The binder, an antibody Fv, covers a mostly helical surface of a death domain-containing protein from Burkholderiaceae. This surface has a hydrophobic patch, a group of basic side chains and a run of acidic ones.

The target sequence, which may be a single domain of the protein, is: MIPHLSERENAVERINSVCMRLFDLWCEHRSVTPLTYLLHCWPLMDSQPASIRRLRETLSELRKTHLETISAEAMQELFELADCADEILFQASVPERGARAIDRQSVRAVSA

The starting antibody is: VH: QVQLQESGPGLVKPSQTLSLTCSFSGFRFSIASMTAGWIRQPSGKGLEWLAYINRENEKEYNPSLKSRLTISKDTSKNQVSLKITSVTAADTAVYFCARENEFLLNYWGQGTLVTVSS VL: DIQMTQSTSSLSASVGDRVTITCRASQRIDYSLAWYQQKPGKAVKLLIYYASYLQSGVPSRFSGSGSGTDYTLTISSLQQEDFATYFCQQSEEYPWTFGQGTKLEIK

Folding the sequences together gives this model.
């Protein structure tokens, strides 16, 4: 069993859940600018660090340059997204501990 | 329950090194993926930001104190530490640790008093 | 460094009053402004972030406004528990800096 793959998949699912809620919220309020930023970087084509980083940076730029377009509810979702993205990006920076498929349990790599 | 808890020496003599530790508990993620920092408040005075450390271990220090400050993480203990060298009476203060998210200090510890006295 | 100035160090008011506390930055900070409440012996509490967003769990009688260099915190109907010291803080650039504080006292 490789817990880090399961944890990474859970973090990606949480990011997609946050993005889905933001999409629904911004569609309901016809918030064109936030939607444009979101759809530039979501849905994710993969869960690689570069894709997660682009999502995090794009939505941070939305906050910095278009703060007036973001409701308090959306801002809370953006905080959650940042937390999840930062966890994924941290785990991606941790070196592999060994050459084998990990002494923890036998698990095969899963494509994103 | 989310909690930040400062630990420090209480009393330090002038010219010594002041060491502070902040323990994080109750958060969904470890300190390794978070940005955290230190703020202090001298008695009857305002708040002074001291230092930050982010998930890449990049550090920012208050320029007026930079030569005396060292911030670090111990991810295995889920702790952030601050050292201040060559302390004087001016370093007497309540010291707070805080967690930062998107440039917001959204969780603070209760603070720990450090007195610098001969 | 960006200097944050709270021109009023102490303010007296009664329960039910509308209170406004001001904060001025020495240069533009583009809404990178937070307000904090501090009571003796208690942890510092975030009230307002990004100039006008209310932190979760903070009563709606608190509000923030402003832009550029001038920002305000307003308490629409003062309650007994609101007597405290209030600080503004900028996060536009390092080092983060705080205003000197405004102590709100019971009249």
């Amino acid at each position: 069993m490789i817990p880090h793959l399961s944890e990474r998949e859970n973090a990606v699912e949480r990011i997609n859940s946050v993005c889905m809620r933001l999409f629904d919220l911004w569609c309901e309020h016809r918030s064109v600018t936030p939607l444009t930023y979101l759809l530039h970087c979501w849905p994710l084509m993969d869960s690689q660090p570069a894709s997660i980083r682009r999502l995090r940076e794009t939505l941070s730029e939305l906050r910095k340059t278009h703060l007036e377009t973001i409701s308090a509810e959306a801002m809370q979702e953006l905080f959650e997204l940042a937390d999840c993205a930062d966890e994924i990006l941290f785990q991606a920076s941790v070196p592999e501990r060994g050459a084998r498929a990990i002494d923890r349990q036998s698990v095969r790599a899963v494509s994103a | 329950q989310v909690q930040l808890q400062e630990s420090g020496p209480g009393l330090v003599k002038p010219s010594q090194t002041l060491s502070l530790t902040c323990s994080f508990s109750g958060f969904r993620f470890s300190i390794a993926s978070m940005t955290a920092g230190w703020i202090r408040q001298p008695s009857g005075k305002g708040l002074e930001w001291l230092a930050y450390i982010n998930r890449e271990n990049e550090k920012e220090y208050n320029p007026s104190l930079k030569s005396r400050l060292t911030i670090s993480k111990d991810t295995s203990k889920n702790q952030v530490s601050l050292k201040i060298t060559s302390v004087t009476a001016a370093d007497t203060a309540v010291y707070f640790c805080a967690r930062e998210n998107e440039f917001l200090l959204n969780y603070w510890g209760q603070g720990t008093l450090v007195t610098v006295s001969s | 460094d960006i200097q944050m100035t709270q021109s009023t160090s102490s303010l007296s008011a009664s329960v039910g009053d509308r209170v406004t506390i001001t904060c001025r930055a020495s240069q533009r900070i583009d809404y990178s402004l937070a307000w904090y409440q501090q009571k003796p012996g208690k942890a510092v509490k975030l009230l307002i972030y990004y100039a006008s967003y209310l932190q979760s769990g903070v009563p709606s009688r608190f509000s923030g406004s402003g832009s550029g260099t001038d920002y305000t915190l307003t308490i629409s109907s003062l309650q007994q528990e609101d007597f405290a010291t209030y600080f503004c803080q900028q996060s536009e650039e390092y080092p983060w800096t705080f205003g000197q504080g405004t102590k709100l006292e019971i009249k």

Every effect described here rests on how a computer model rates the interface, so structures and outcomes alike are computed, not measured. Residues are numbered sequentially along each chain, without an antibody numbering scheme. Each mutant is made from the best design so far and compared with it, and a change is carried forward only if it improves the prediction.

The binder is first altered by light-chain p.Tyr31Ser, in CDR-L1, where the tyrosine rests against target Leu67. Its predicted grip on the target stays about as it was. The serine only grazes Leu67, which suggests that the ring's contact contributes little.

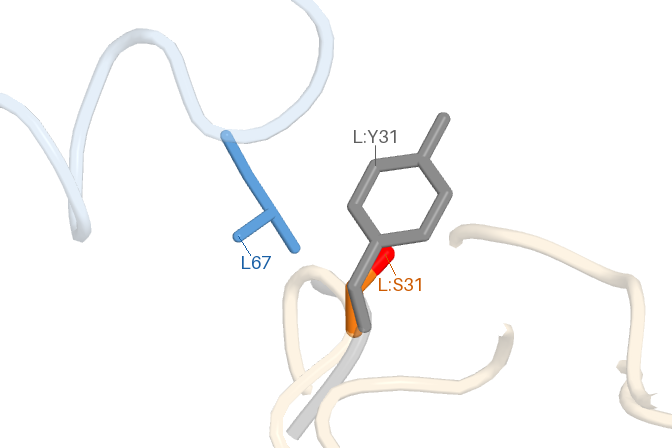
Light-chain p.Tyr31Ser is shown beside target Leu67, with the old side chain in gray, the new one in orange and the target in blue. These views use one predicted model apiece and draw its polar contacts as dashes; a bond that most other predictions lack is treated as absent in the text.

Heavy-chain p.Ala32Arg replaces a CDR-H1 alanine that touches target Phe90. It makes predicted binding little different. The arginine brushes target Phe90 and Gln91, the pose shifts, and heavy-chain Ser33 loses touch with Phe90. A flexible side chain can apparently be accommodated here without adding much.

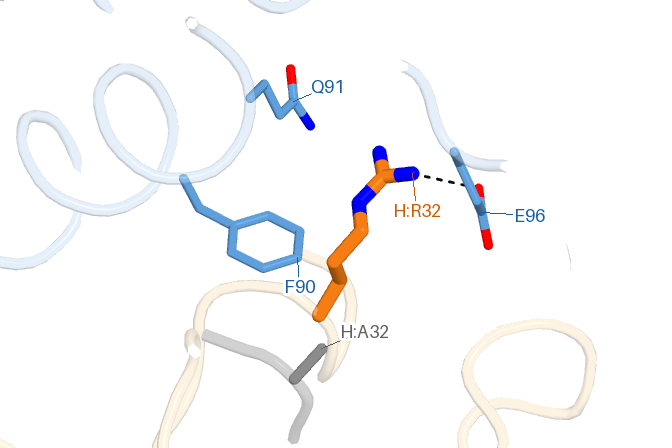
Heavy-chain p.Ala32Arg is shown with target Phe90, Gln91 and Glu96.

In CDR-H3, heavy-chain p.Leu104Asp puts an acid in place of a leucine that lies against target Phe79. The prediction flags a large possible loss of affinity. The model cannot place this mutant reliably, so its contacts are unknown, but a charged group is probably a poor partner for the nonpolar ring.

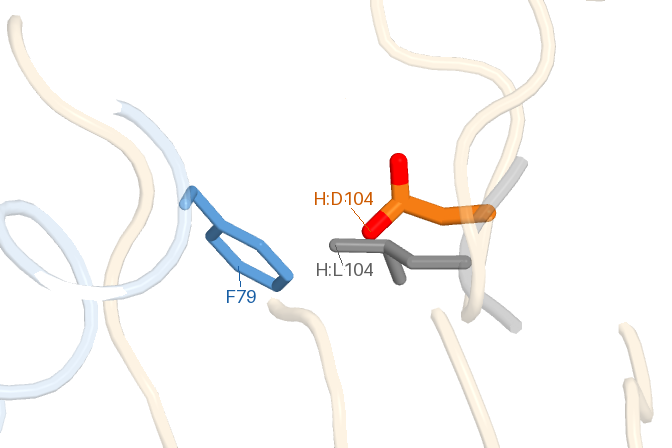
Heavy-chain p.Leu104Asp is shown with target Phe79.

The next mutant carries light-chain p.Ser32Glu, at a CDR-L1 serine with no consistent target contact. The modelled grip tightens, and this becomes the best design so far. The glutamate forms a salt bridge with target Arg63, while heavy-chain Glu102 gains a hydrogen bond to target Ser60 and leaves target Ala82. Added length and negative charge probably let this position engage an arginine beyond serine's reach.

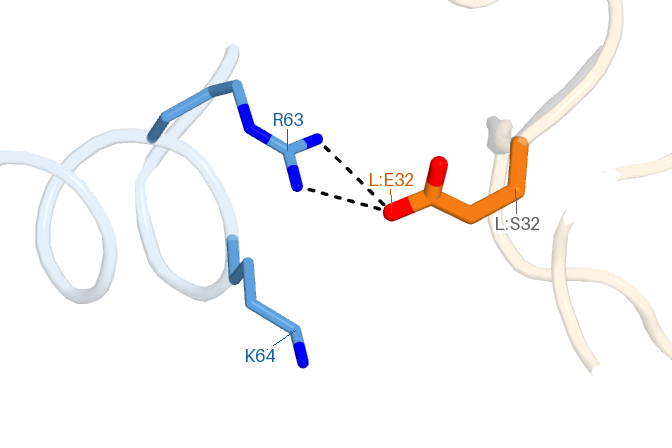
Light-chain p.Ser32Glu is shown with target Arg63 and Lys64.

Heavy-chain p.Ser33Lys lengthens a CDR-H1 residue that hydrogen-bonds to target Glu87 and nestles against it and Phe90. Predicted binding is much weaker. The lysine bonds to the Glu87 backbone and reaches target Gln91, but the pose shifts, and other heavy-chain residues lose contacts with target Cys84, Leu89 and Phe90. It seems too long for the space, even with an acidic partner nearby.

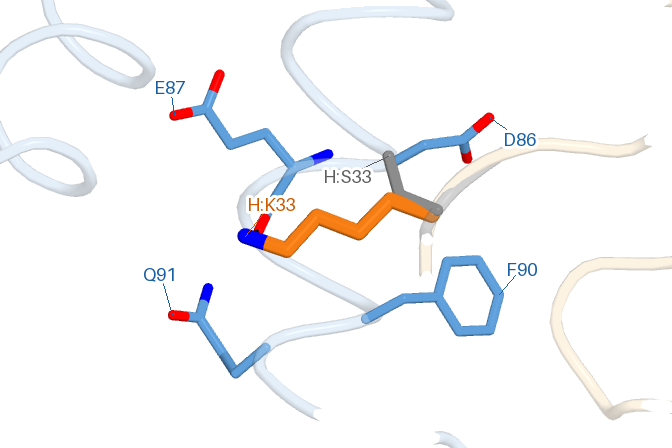
Heavy-chain p.Ser33Lys is shown with target Asp86, Glu87, Phe90 and Gln91, with the old binder laid onto the new pose.

Heavy-chain p.Asn101Met removes a CDR-H3 amide that hydrogen-bonds to target Asp83. The prediction points to little or no effect on affinity. Methionine lies against target Phe79 and Asp83, and heavy-chain Arg28 gains a salt bridge to Asp83. These gains may offset the lost bond, and Asn101 stays.

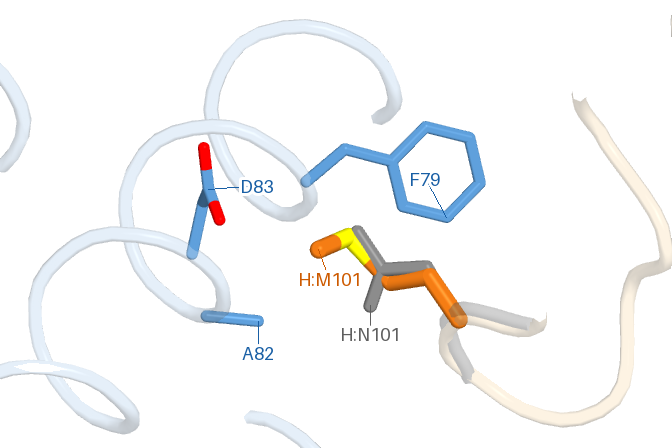
Heavy-chain p.Asn101Met is shown with target Phe79, Ala82 and Asp83.

In CDR-H2, the binder is altered by heavy-chain p.Arg55Pro. The arginine forms a salt bridge with target Asp86 and touches Leu89 and Phe90, while sitting near the like charge of target Arg53. The computed grip is essentially unchanged. Proline keeps only the Phe90 contact, and heavy-chain Ser33 trades target Glu87 for Asp86. Relief of charge repulsion may balance the losses.

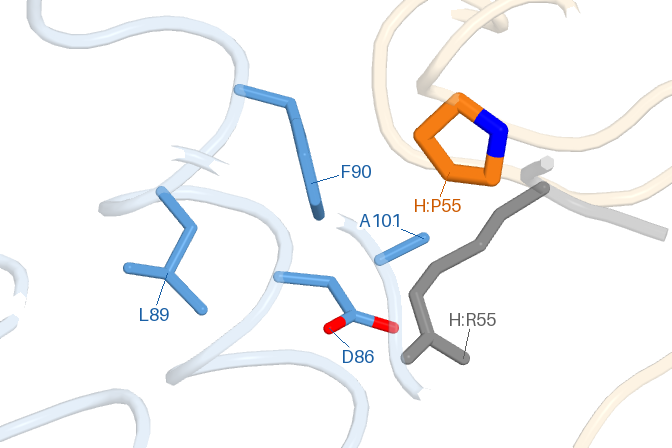
Heavy-chain p.Arg55Pro is shown with target Asp86, Leu89, Phe90 and Ala101.

Heavy-chain p.Leu104Val shortens the CDR-H3 leucine that meets target Phe79. It makes predicted binding stronger and is carried forward. Valine still touches the ring, and heavy-chain Asn101 now does too. A smaller side chain that remains nonpolar may let the loop settle closer.

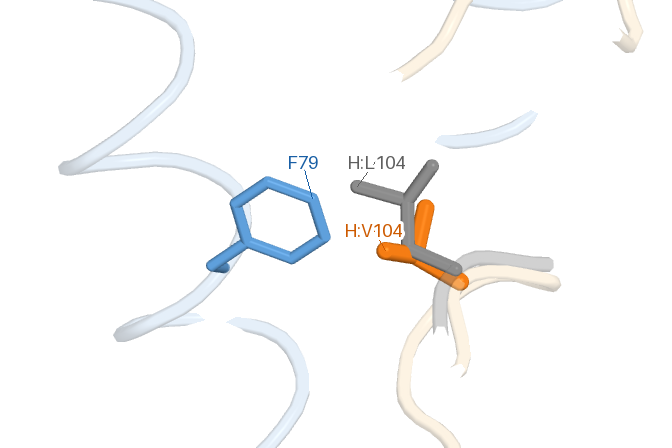
Heavy-chain p.Leu104Val is shown with target Phe79.

Heavy-chain p.Phe29Asp replaces a CDR-H1 ring lying across target Asp83, Cys84 and Glu87. The model flags a steep possible drop in affinity. The pose shifts, and the aspartate touches only Glu87, with its charge close to both target acids. Lost surface contact and repulsion probably act together.

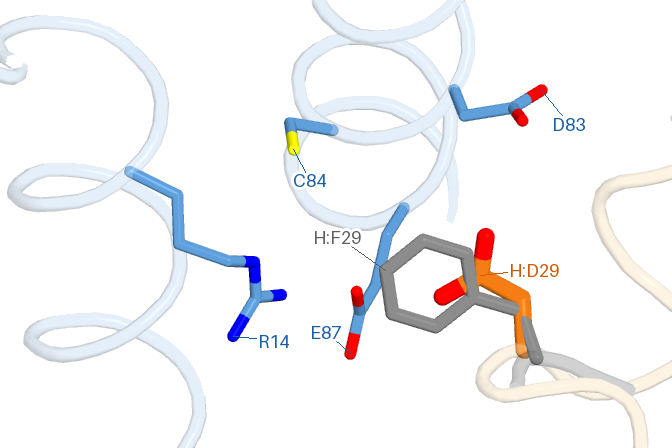
Heavy-chain p.Phe29Asp is shown with target Arg14, Asp83, Cys84 and Glu87.

With heavy-chain p.Ala32Tyr, the CDR-H1 alanine beside target Phe90 becomes aromatic. The predicted grip loosens. Tyrosine contacts target Phe90, Gln91 and Ala92, but the binder moves, parting heavy-chain Phe29 from target Cys84 and heavy-chain Ser33 from target Glu87. A rigid ring may be harder to accommodate than the flexible arginine tried here.

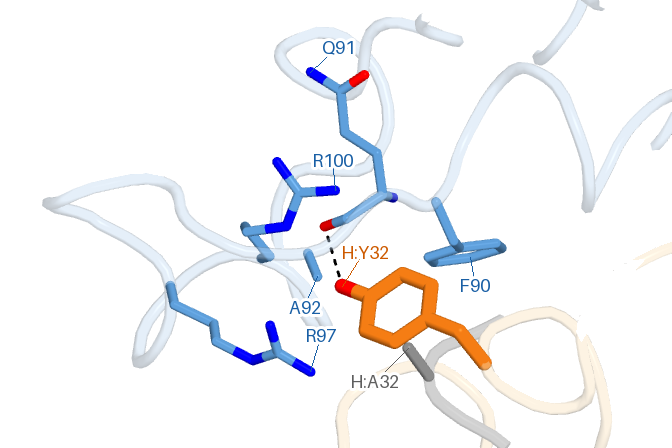
Heavy-chain p.Ala32Tyr is shown with target Phe90, Gln91, Ala92, Arg97 and Arg100.

Heavy-chain p.Glu102Gln neutralizes a CDR-H3 glutamate that forms salt bridges with target Arg56 and Arg63, hydrogen-bonds to Ser60 and touches Phe79. It makes modelled binding weaker. In a shifted pose, glutamine lies against target Phe79 and Ala82 without any of those polar links. Since the two side chains are similar in shape, charge is the likely difference.

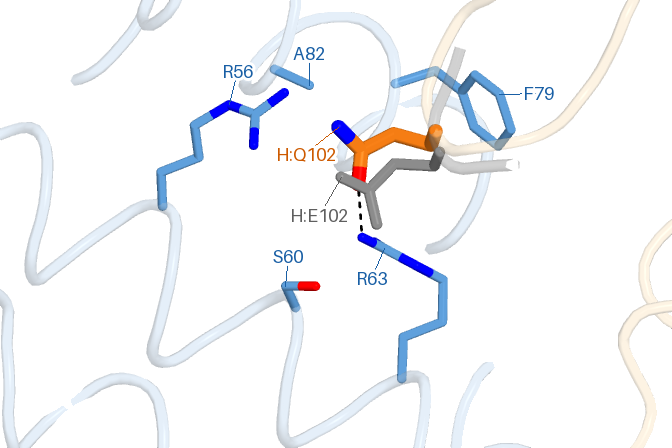
Heavy-chain p.Glu102Gln is shown with target Arg56, Ser60, Arg63, Phe79 and Ala82.

Next along CDR-H3, heavy-chain p.Phe103Lys replaces a ring that only skims target Arg63 and Lys64. The prediction flags a possible affinity gain, and the mutant becomes the best design so far. Lysine makes just a glancing contact with Arg63, so the contacts do not explain the improvement.

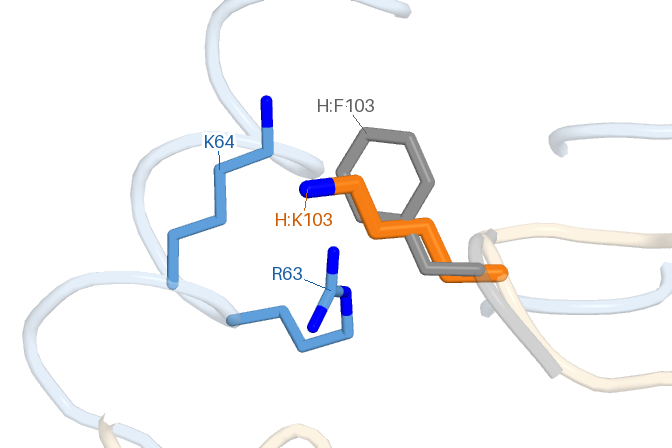
Heavy-chain p.Phe103Lys is shown with target Arg63 and Lys64.

Heavy-chain p.Asn101Asp alters the CDR-H3 asparagine, which now touches target Phe79 and hydrogen-bonds to its backbone and to Asp83. The computed grip loosens. Aspartate stays against Phe79 but loses both bonds and brings a like charge near Asp83. Heavy-chain Glu102 also lets go of target Ser60 and Arg63. Because methionine is tolerated here in an earlier design, the negative charge is a likelier cause than the missing bonds alone.

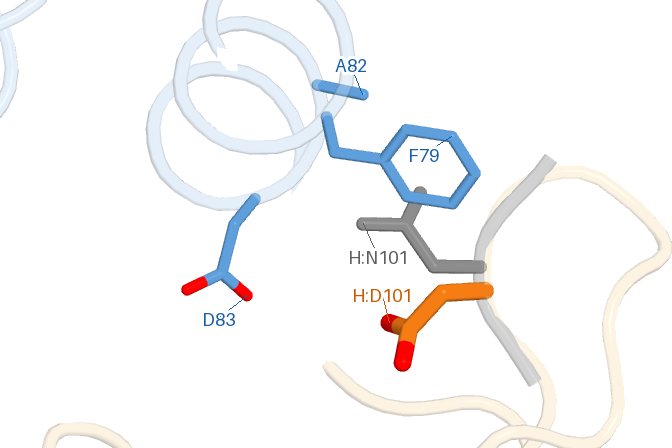
Heavy-chain p.Asn101Asp is shown with target Phe79, Ala82 and Asp83.

Heavy-chain p.Ser33Met puts a long, uncharged side chain in place of the CDR-H1 serine that bonds to target Glu87 and touches Phe90. Binding is predicted to be far weaker. Methionine meets target Asp86 and Phe90, while heavy-chain Phe29 loses target Cys84 and heavy-chain Arg55 loses target Leu89 and Phe90. Together with the lysine result, this suggests a size limit.

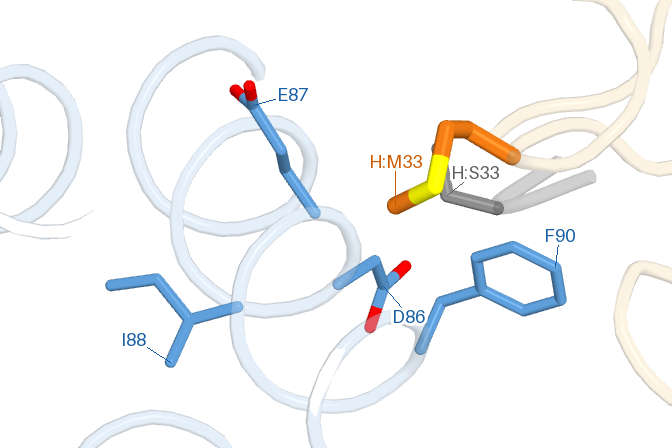
Heavy-chain p.Ser33Met is shown with target Asp86, Glu87, Ile88 and Phe90.

Light-chain p.Glu32Ser restores the starting residue in CDR-L1, where the glutamate pairs with target Arg63. The model flags a possible affinity loss, so Glu32 stays. Serine again finds no lasting contact, which supports the idea that the salt bridge is useful in this design too.

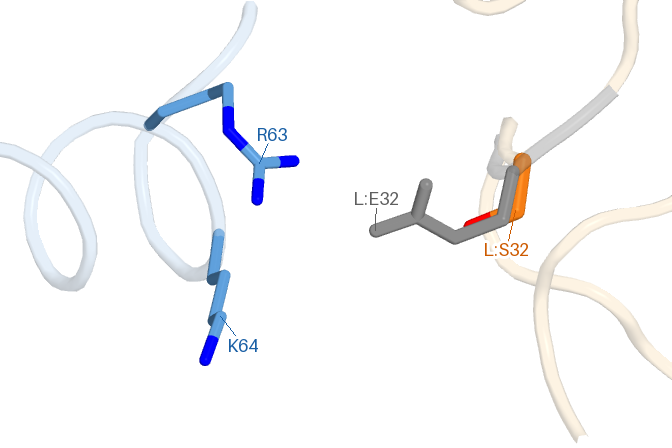
Light-chain p.Glu32Ser is shown with target Arg63 and Lys64.

The binder is next altered by heavy-chain p.Glu56Val, at a CDR-H2 position with no regular partner on the target. Its predicted grip remains much the same. Valine finds no partner either, so the position probably lies outside the working interface.

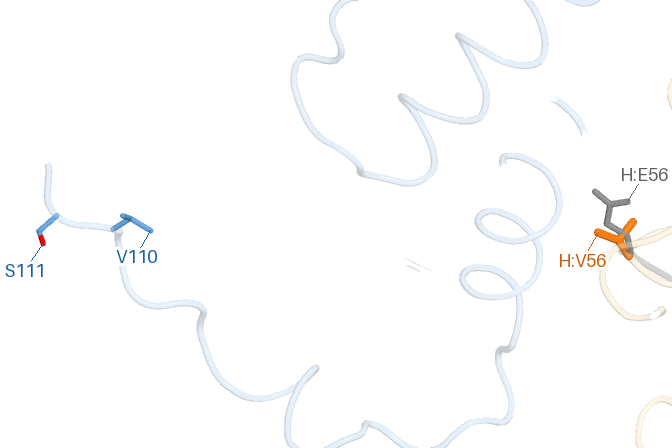
Heavy-chain p.Glu56Val is shown with target Val110 and Ser111.

Light-chain p.Tyr49Val shrinks a framework tyrosine that lies against target Met75 and Phe79 and hydrogen-bonds to Gln76. It makes predicted binding much weaker. Valine retains only Phe79, and CDR-H1 loses contacts with target Cys84 and Phe90 and its hydrogen bond to Glu87. The tyrosine's reach and hydroxyl may help seat the whole antibody.

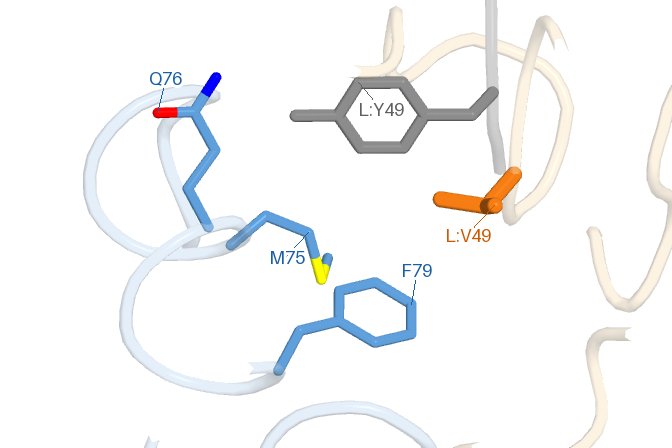
Light-chain p.Tyr49Val is shown with target Met75, Gln76 and Phe79.

The best design overall combines light-chain p.Ser32Glu with heavy-chain p.Leu104Val and p.Phe103Lys. It is predicted to bind far better than the starting antibody, and its interface is modelled with confidence.

Its sequence is: VH: QVQLQESGPGLVKPSQTLSLTCSFSGFRFSIASMTAGWIRQPSGKGLEWLAYINRENEKEYNPSLKSRLTISKDTSKNQVSLKITSVTAADTAVYFCARENEKVLNYWGQGTLVTVSS VL: DIQMTQSTSSLSASVGDRVTITCRASQRIDYELAWYQQKPGKAVKLLIYYASYLQSGVPSRFSGSGSGTDYTLTISSLQQEDFATYFCQQSEEYPWTFGQGTKLEIK

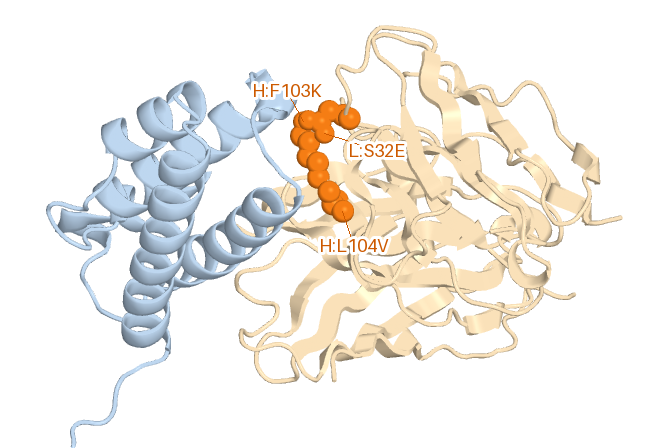
The whole final complex is shown with the target in pale blue, the binder in pale orange and the side chains that differ from the start as orange spheres.

Against this target, the predictions favor nonpolar cover for the patch formed by Leu67, Met75 and Phe79. That means a compact valine at heavy-chain position 104 and a tyrosine at light-chain position 49. Light-chain Tyr50 and Tyr53 also cover the patch, though no mutant tests them. Beside it, acids are favored: heavy-chain Glu102 faces target Arg56 and Arg63, and light-chain Glu32 shares Arg63. Lysine is preferred to phenylalanine at heavy-chain position 103, for no evident structural reason.

Along the target's acidic stretch from Asp83 to Glu87, the predictions favor the ring of heavy-chain Phe29, the small side chain of heavy-chain Ser33 and an uncharged residue at heavy-chain position 101. Light-chain position 31 and heavy-chain positions 55 and 56 tolerate the changes tried. The things to avoid are aspartate at heavy-chain positions 29, 101 and 104, long side chains at heavy-chain position 33, a bulky ring at heavy-chain position 32, and the loss of either light-chain Tyr49 or the acids that face the target's arginines.